# Designing a minibinder for a family 2 glycosyltransferase

The target is a glycosyltransferase family 2 protein from Rhodocyclales.

Target sequence: MHNAGMITVVIPARNEAASLRELLPRLATLMREAEIIVVDDGSADDTAAVCAESQVKHLRHHYSMGNGAAIKTGARAARGEVIVFLDARRPASTGRHPGHAWQV

Starting binder: MYEEIIKRVIFILAEYGGIIADFPPPSESYLDVYIEIKNNDEELKRKVMELLKELGFEVKDIPGENSFFARYRPKQ

In silico complex, binder last:
């Protein structure tokens, strides 16, 4: 057994059930061997149900702790040697840069 | 709209280990990715930068860090 090149996809999400319903099946098709983790940052919509339907790992914050905290939660749980963060939100308008306690 | 290029980037990274890729929500005009290379592997950093340029990304080095920024513009 080998894990070279194992990929974990971490998806921070809050109230993104509709987007996840579209995204998760496509990810499963495109990256069948990747570990997929949704970090649910205190959603009030059907996000948890969508994760269960897609059989992905669902890590939930009981209340919103912010995107940076969700990223850290997913990174801590990720098993892959390559970690990919994908955001489930709609195309952003401007100004988002997640890598720096707000370097963007 | 960006699923195919994201998949291509991820499959390139899968050939290596010790890489973190962060895709912020894309806009209608561009897709950004921030790449961090673990363990100060400068050779791998340069290699991945070149591979993303070949995919059509505009790549910007972040000097003094083992990371870089890349932007893909599907229309122009």
């Amino acid at each position: 057994m080998h894990n070279a090149g194992m990929i974990t996809v971490v998806i921070p999400a809050r109230n993104e059930a509709a987007s996840l319903r579209e995204l998760l099946p496509r990810l499963a098709t495109l990256m069948r061997e990747a570990e997929i983790i949704v970090v649910d940052d205190g959603s009030a919509d059907d996000t948890a149900a969508v994760c269960a339907e897609s059989q992905v790992k669902h890590l939930r914050h009981h209340y919103s702790m912010g995107n940076g905290a969700a990223i850290k939660t997913g990174a801590r749980a990720a098993r892959g040697e390559v970690i990919v963060f994908l955001d489930a939100r709609r195309p952003a308008s401007t100004g988002r840069h997640p890598g720096h306690a707000w370097q963007v | 709209m960006y699923e195919e290029i994201i998949k291509r980037v991820i499959f390139i990274l899968a050939e290596y280990g010790g890489i973190i890729a962060d895709f912020p929500p894309p806009s209608e005009s561009y897709l950004d990715v921030y790449i961090e290379i673990k363990n100060n592997d400068e050779e791998l950093k340069r290699k991945v930068m070149e591979l993303l340029k070949e995919l059509g990304f505009e790549v910007k080095d972040i000097p003094g860090e083992n990371s870089f920024f890349a932007r893909y513009r599907p229309k122009q």

Every structure here is modeled, and every binding outcome is a prediction drawn from it, not a measurement.

## Step 1: I10T

I10, in the binder's first helix, rests against target I7, M31 and V84. Upon this change, the complex is predicted to form more readily, and the variant becomes the parent sequence. Threonine keeps the same partners while the pose shifts, so a smaller branched side chain may fit this hydrophobic patch better.

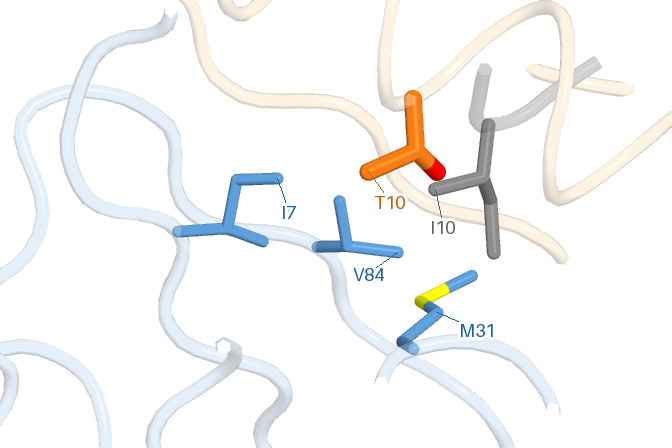
I10T beside target I7, M31 and V84, with the old side chain gray, the new one orange and target residues blue. Throughout, dashed lines are the polar contacts of just the one model drawn; the text follows the consensus of the predictions, so the two can differ.

## Step 2: A14E and P26R

Helical A14 touches target I7 and makes a backbone hydrogen bond with target G5; loop residue P26 meets target P91. With both changes adopted, the binder is predicted to bind far more loosely, so neither stays. The pose shifts, the G5 bond disappears and R26 of the binder only grazes target P91 and A92. Glutamate may be too large and charged beside I7, though either change could be responsible.

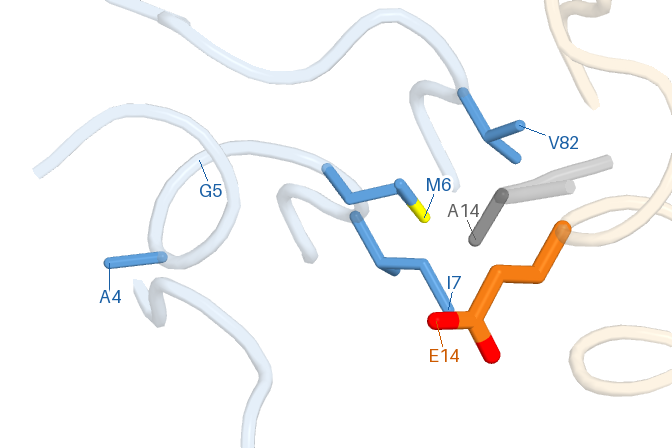
A14E near target G5, I7 and V82.

## Step 3: T10W and F23T

T10 touches target I7, M31 and V84. F23, in the first strand, lies against target V84 and L86 and bonds to the F85 backbone. This pair pushes predicted binding sharply downward and is discarded. No reliable pose emerges. Tryptophan may crowd the patch, while threonine at 23 gives up a broad hydrophobic surface.

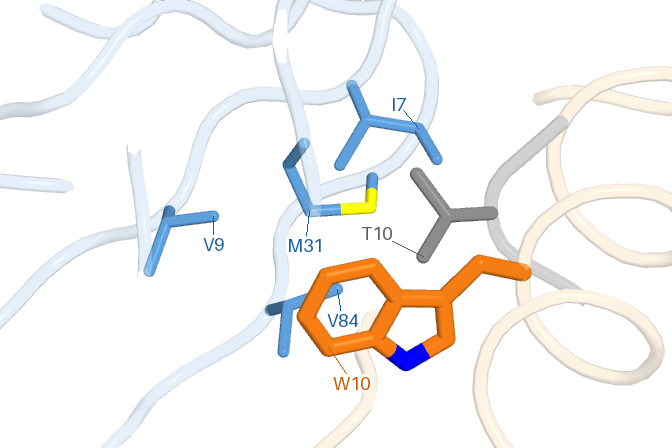
T10W among target I7, V9, M31 and V84.

## Step 4: E15R and G17S

Helical E15 brushes target N3, and loop residue G17 brushes target E81 and V82. The prediction is a worse binder, so the parent sequence stands. R15 finds no steady partner, S17 grazes only E81, and the pose shifts. Such faint contacts explain little, although the loop may need glycine's flexibility.

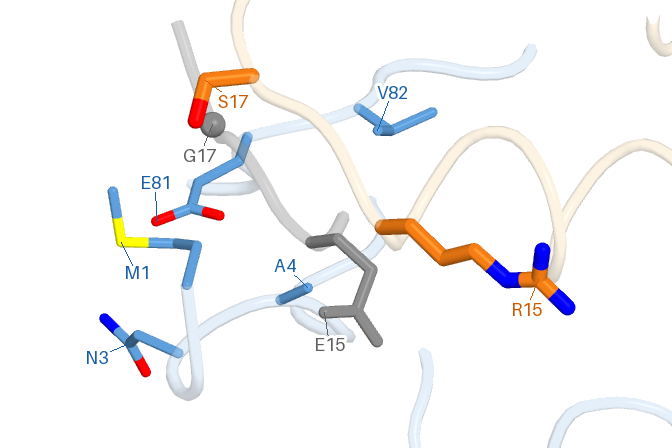
E15R and G17S near target N3, E81 and V82.

## Step 5: D22P

D22, in the first strand, leans on target F85. Set against the parent sequence, D22P is a far weaker predicted binder and is dropped. The model cannot place it reliably. Proline lacks an amide hydrogen and restricts the backbone, probably distorting the strand where its neighbors bond to the target.

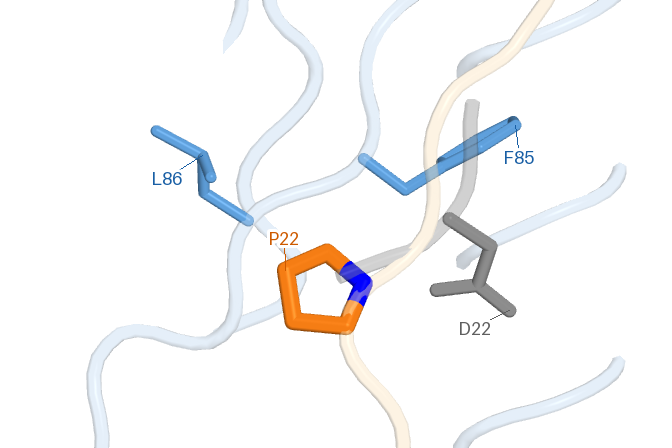
D22P, laid onto the earlier pose, beside target F85 and L86.

## Step 6: E3D and I6V

In the first helix, E3 forms a salt bridge with target R26, and I6 touches target L86. Next to the parent sequence, the variant is predicted to bind about equally well, and it is not kept. D3 preserves the bridge and also lies against target R26 and L30, while V6 leaves L86 and grazes target M31. A gain and a loss may cancel.

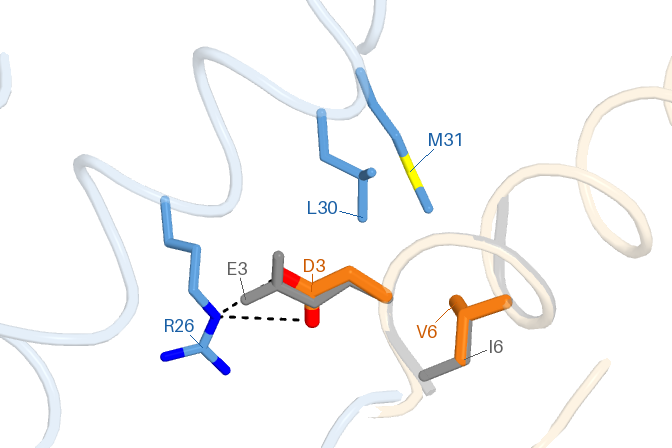
E3D and I6V near target R26, L30 and M31, with the old binder laid onto the new pose.

## Step 7: N66R

Loop residue N66 has no steady target contact. Upon N66R, the complex is predicted to form about as readily, and the parent sequence stays. Arginine also finds no partner, which probably explains the indifference.

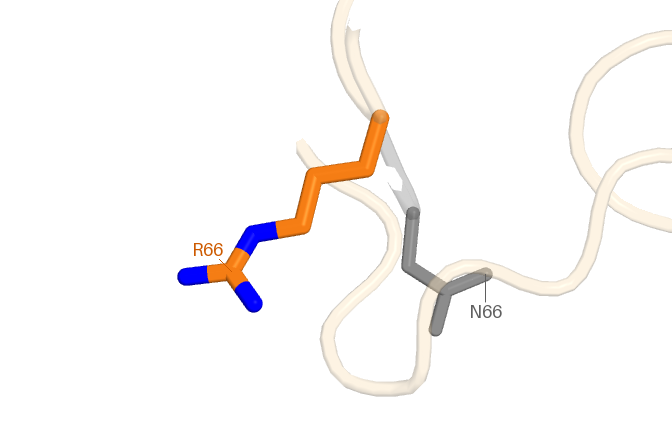
N66R, with no target residue close enough to draw.

## Step 8: E3S and A14M

E3 pairs with target R26, while A14 meets target G5 and I7. With these changes, the binder is expected to hold the target far more loosely, and both are rejected. The pose becomes uncertain. Serine cannot form the salt bridge, and methionine, like glutamate earlier, may be too long for position 14.

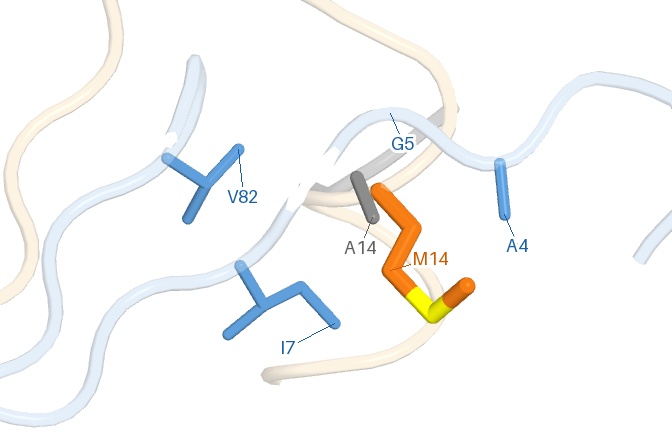
A14M, laid onto the earlier pose, near target G5, I7 and V82.

## Step 9: D22W and P25Y

D22 contacts target F85, and P25, in the following loop, contacts target D87. Together the changes push predicted binding downward, so neither is kept. W22 still meets F85, but Y25 trades D87 for target H100 and A101 as the pose shifts. The added bulk, or the loss of proline's rigidity, may unsettle the fit.

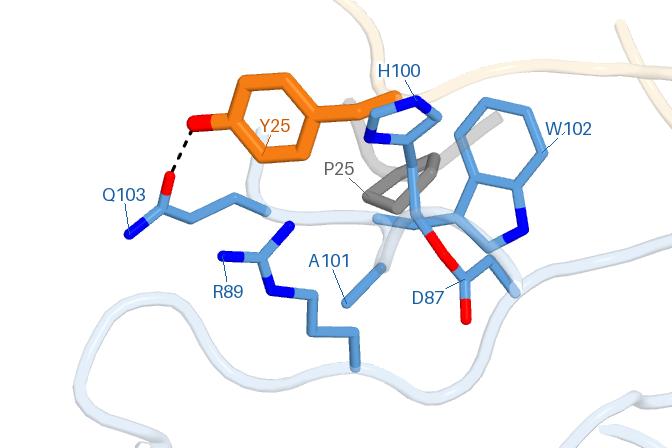
P25Y near target D87, H100 and A101.

## Step 10: E3D and P24D

E3 bridges to target R26, while loop residue P24 has no steady partner in the parent sequence. The prediction is a better binder, and both changes carry forward. D3 retains the bridge and adds packing against target R26 and L30; D24 skims target P98 and G99. The shorter acid may sit more snugly, but E3D brought no net gain alongside I6V, so credit remains unassigned.

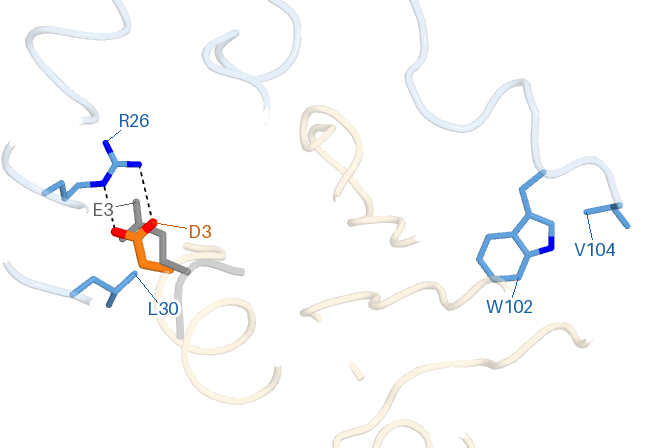
E3D beside target R26 and L30.

## Step 11: A21P and P25G

The backbone of strand residue A21 hydrogen-bonds to target I83 and F85, and P25 touches target D87. Set against the parent sequence, this variant is a much weaker predicted binder and is abandoned. It has no dependable pose. Proline removes an amide hydrogen that strand pairing likely needs, and glycine may slacken the loop.

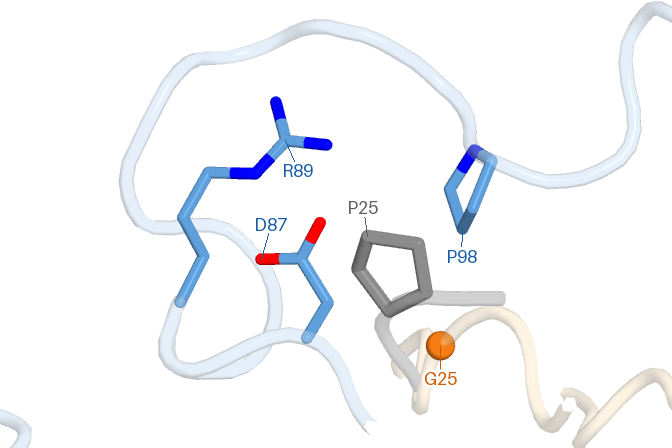
P25G, laid onto the earlier pose, near target D87, R89 and P98.

## Step 12: D3Q and R71L

D3 contacts target L30 and bridges to target R26; R71, in the binder's fourth strand, lies against target W102. Next to the parent sequence, the variant is predicted to bind far worse and is discarded. No trustworthy complex emerges. Both changes remove a charge, plausibly costing the salt bridge and a cation–aromatic attraction.

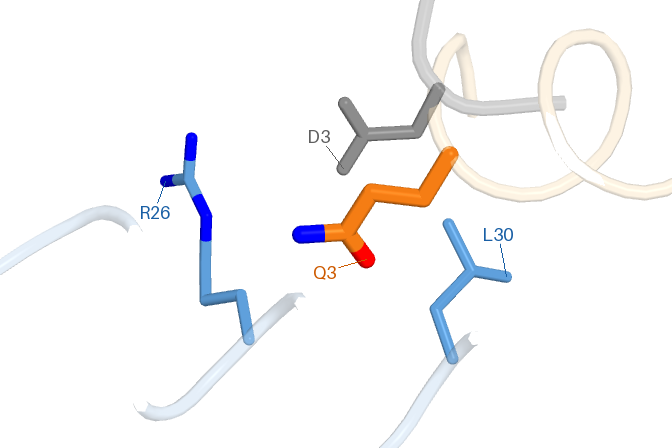
D3Q beside target R26 and L30.

## Step 13: F11Y and D22M

Helical F11 touches target I7, and D22 touches target F85. Upon these changes, the complex is predicted to form more readily, giving a new parent sequence. Both partners stay the same, so the contacts do not explain the gain. Flexible, nonpolar methionine may suit F85 better than charged aspartate or bulky tryptophan, but tyrosine could also contribute.

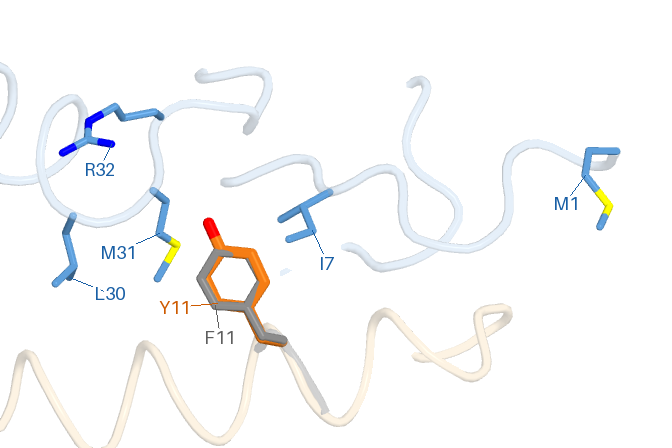
F11Y near target I7, L30 and M31.

## Step 14: G18N

Loop residue G18 makes a backbone hydrogen bond with target E81. Once G18N is introduced, the binder is predicted to bind much as before, and the parent sequence retains glycine. The bond persists, presumably because it needs no particular side chain.

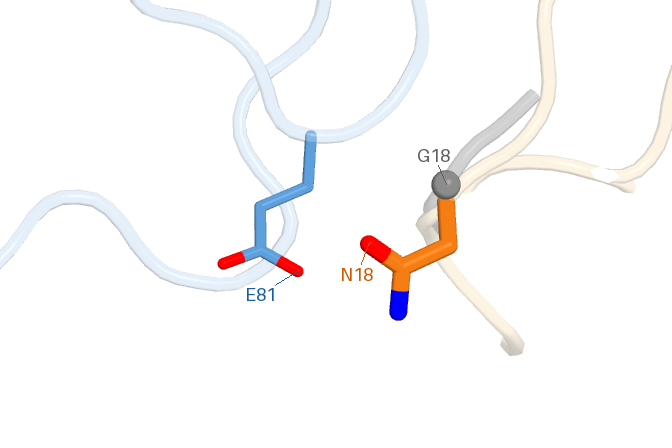
G18N beside target E81.

## Step 15: G18N and S27T

G18 bonds to target E81, and loop residue S27 lightly touches target P91 and G95. The pair leaves predicted binding essentially level and is not kept. N18 keeps the backbone bond, while T27 settles against target P98, a contact that apparently adds little.

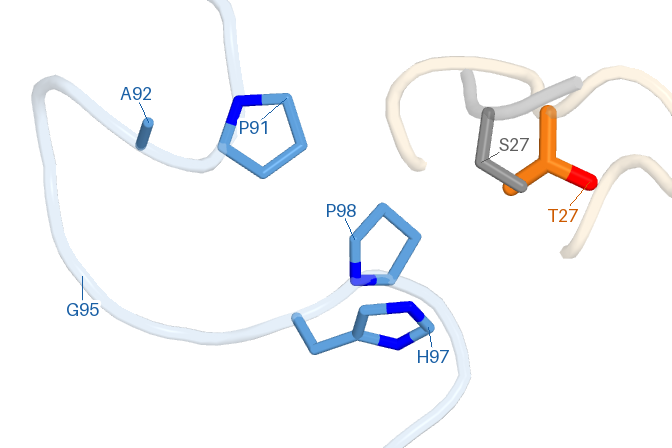
S27T near target P91, G95 and P98.

## Step 16: Y16F and S29E

Neither helical Y16 nor loop residue S29 steadily contacts the target. The prediction is no appreciable change in binding, so the parent sequence stands. Neither replacement finds a partner. Elsewhere, binder M22 reaches target I71 and binder D32 hydrogen-bonds to target W102, without evident benefit.

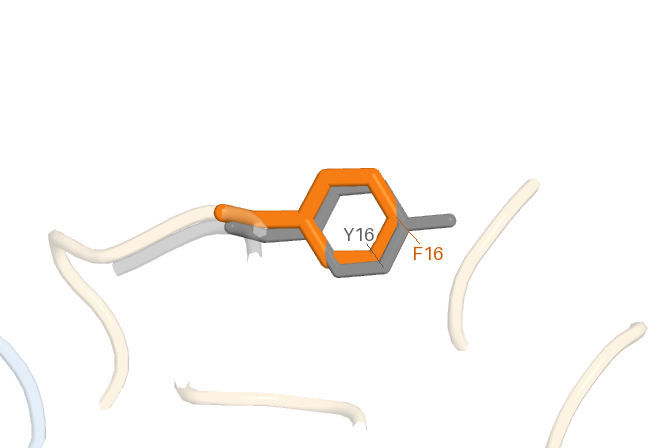
Y16F, with no target residue close enough to draw.

## Step 17: F23L and P26N

F23 covers target V84 and L86 and bonds to the F85 backbone; P26 meets target P91. Set against the parent sequence, the variant is a far weaker predicted binder and is rejected. L23 loses L86, though it adds a backbone bond to target D87 and binder P25 picks up L86. N26 still touches P91. The aromatic ring, the rigid proline or both probably matter.

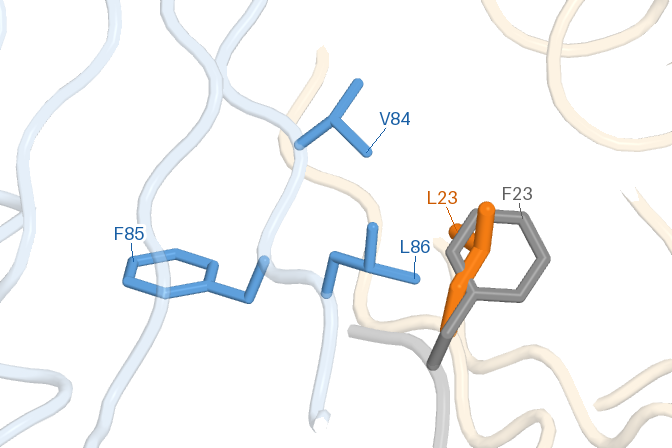
F23L beside target V84, F85 and L86.

## Step 18: S27T

S27 grazes target P91 and G95. Next to the parent sequence, S27T alone is predicted to bind about equally well and is not adopted. T27 has no steady partner this time, and binder F69 loses target W102. Position 27 appears peripheral.

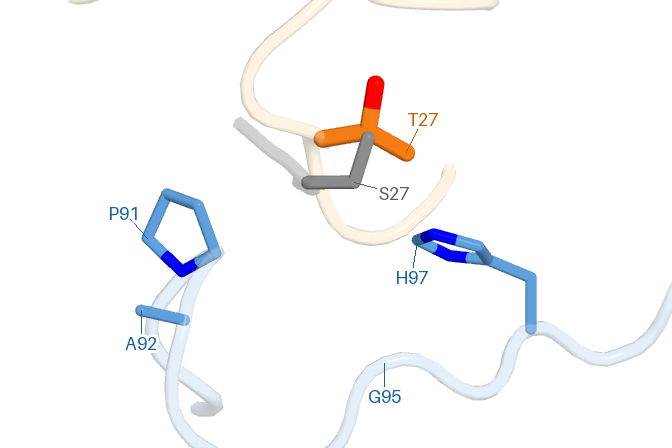
S27T near target P91, A92, G95 and H97.

## What the target wants

The best design comes from step 13 and carries E3D, I10T, F11Y, D22M and P24D. Its modeled interface is confident, and it is predicted to bind far better than the starting binder.

Final binder: MYDEIIKRVTYILAEYGGIIAMFDPPSESYLDVYIEIKNNDEELKRKVMELLKELGFEVKDIPGENSFFARYRPKQ

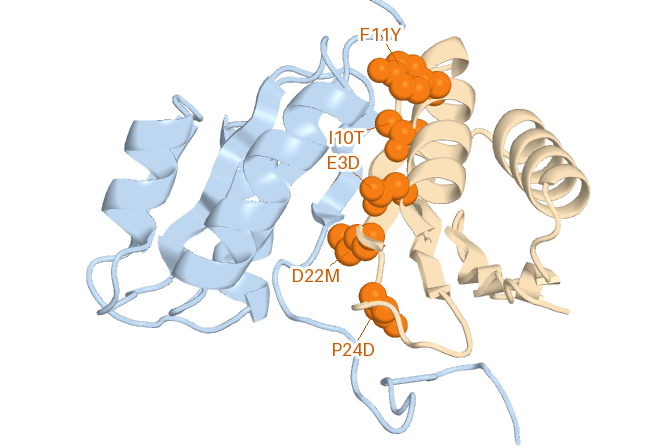
The final complex, with the target pale blue, the binder pale orange and side chains that differ from the start as orange spheres.

The predictions favor an unbroken backbone pairing between binder residues 18–23 and target E81, I83 and F85. Along this strand they favor methionine at 22 against F85 and phenylalanine at 23 over V84 and L86.

On the first helix, they favor an acid at 3 for target R26, compact threonine at 10 for target I7, M31 and V84, and an aromatic at 11 and alanine at 14 beside I7. Beyond the strand, they favor the design with aspartate at 24, prolines at 25 and 26, and arginine at 71 against target W102. Apart from position 10, these side-chain preferences rest on paired changes and are tentative.

The predictions argue against proline at 21 or 22, bulk at 10 or 14, loss of the charge at 3 and a smaller residue at 23. The changes tried at 16, 18, 27, 29 and 66 make little predicted difference.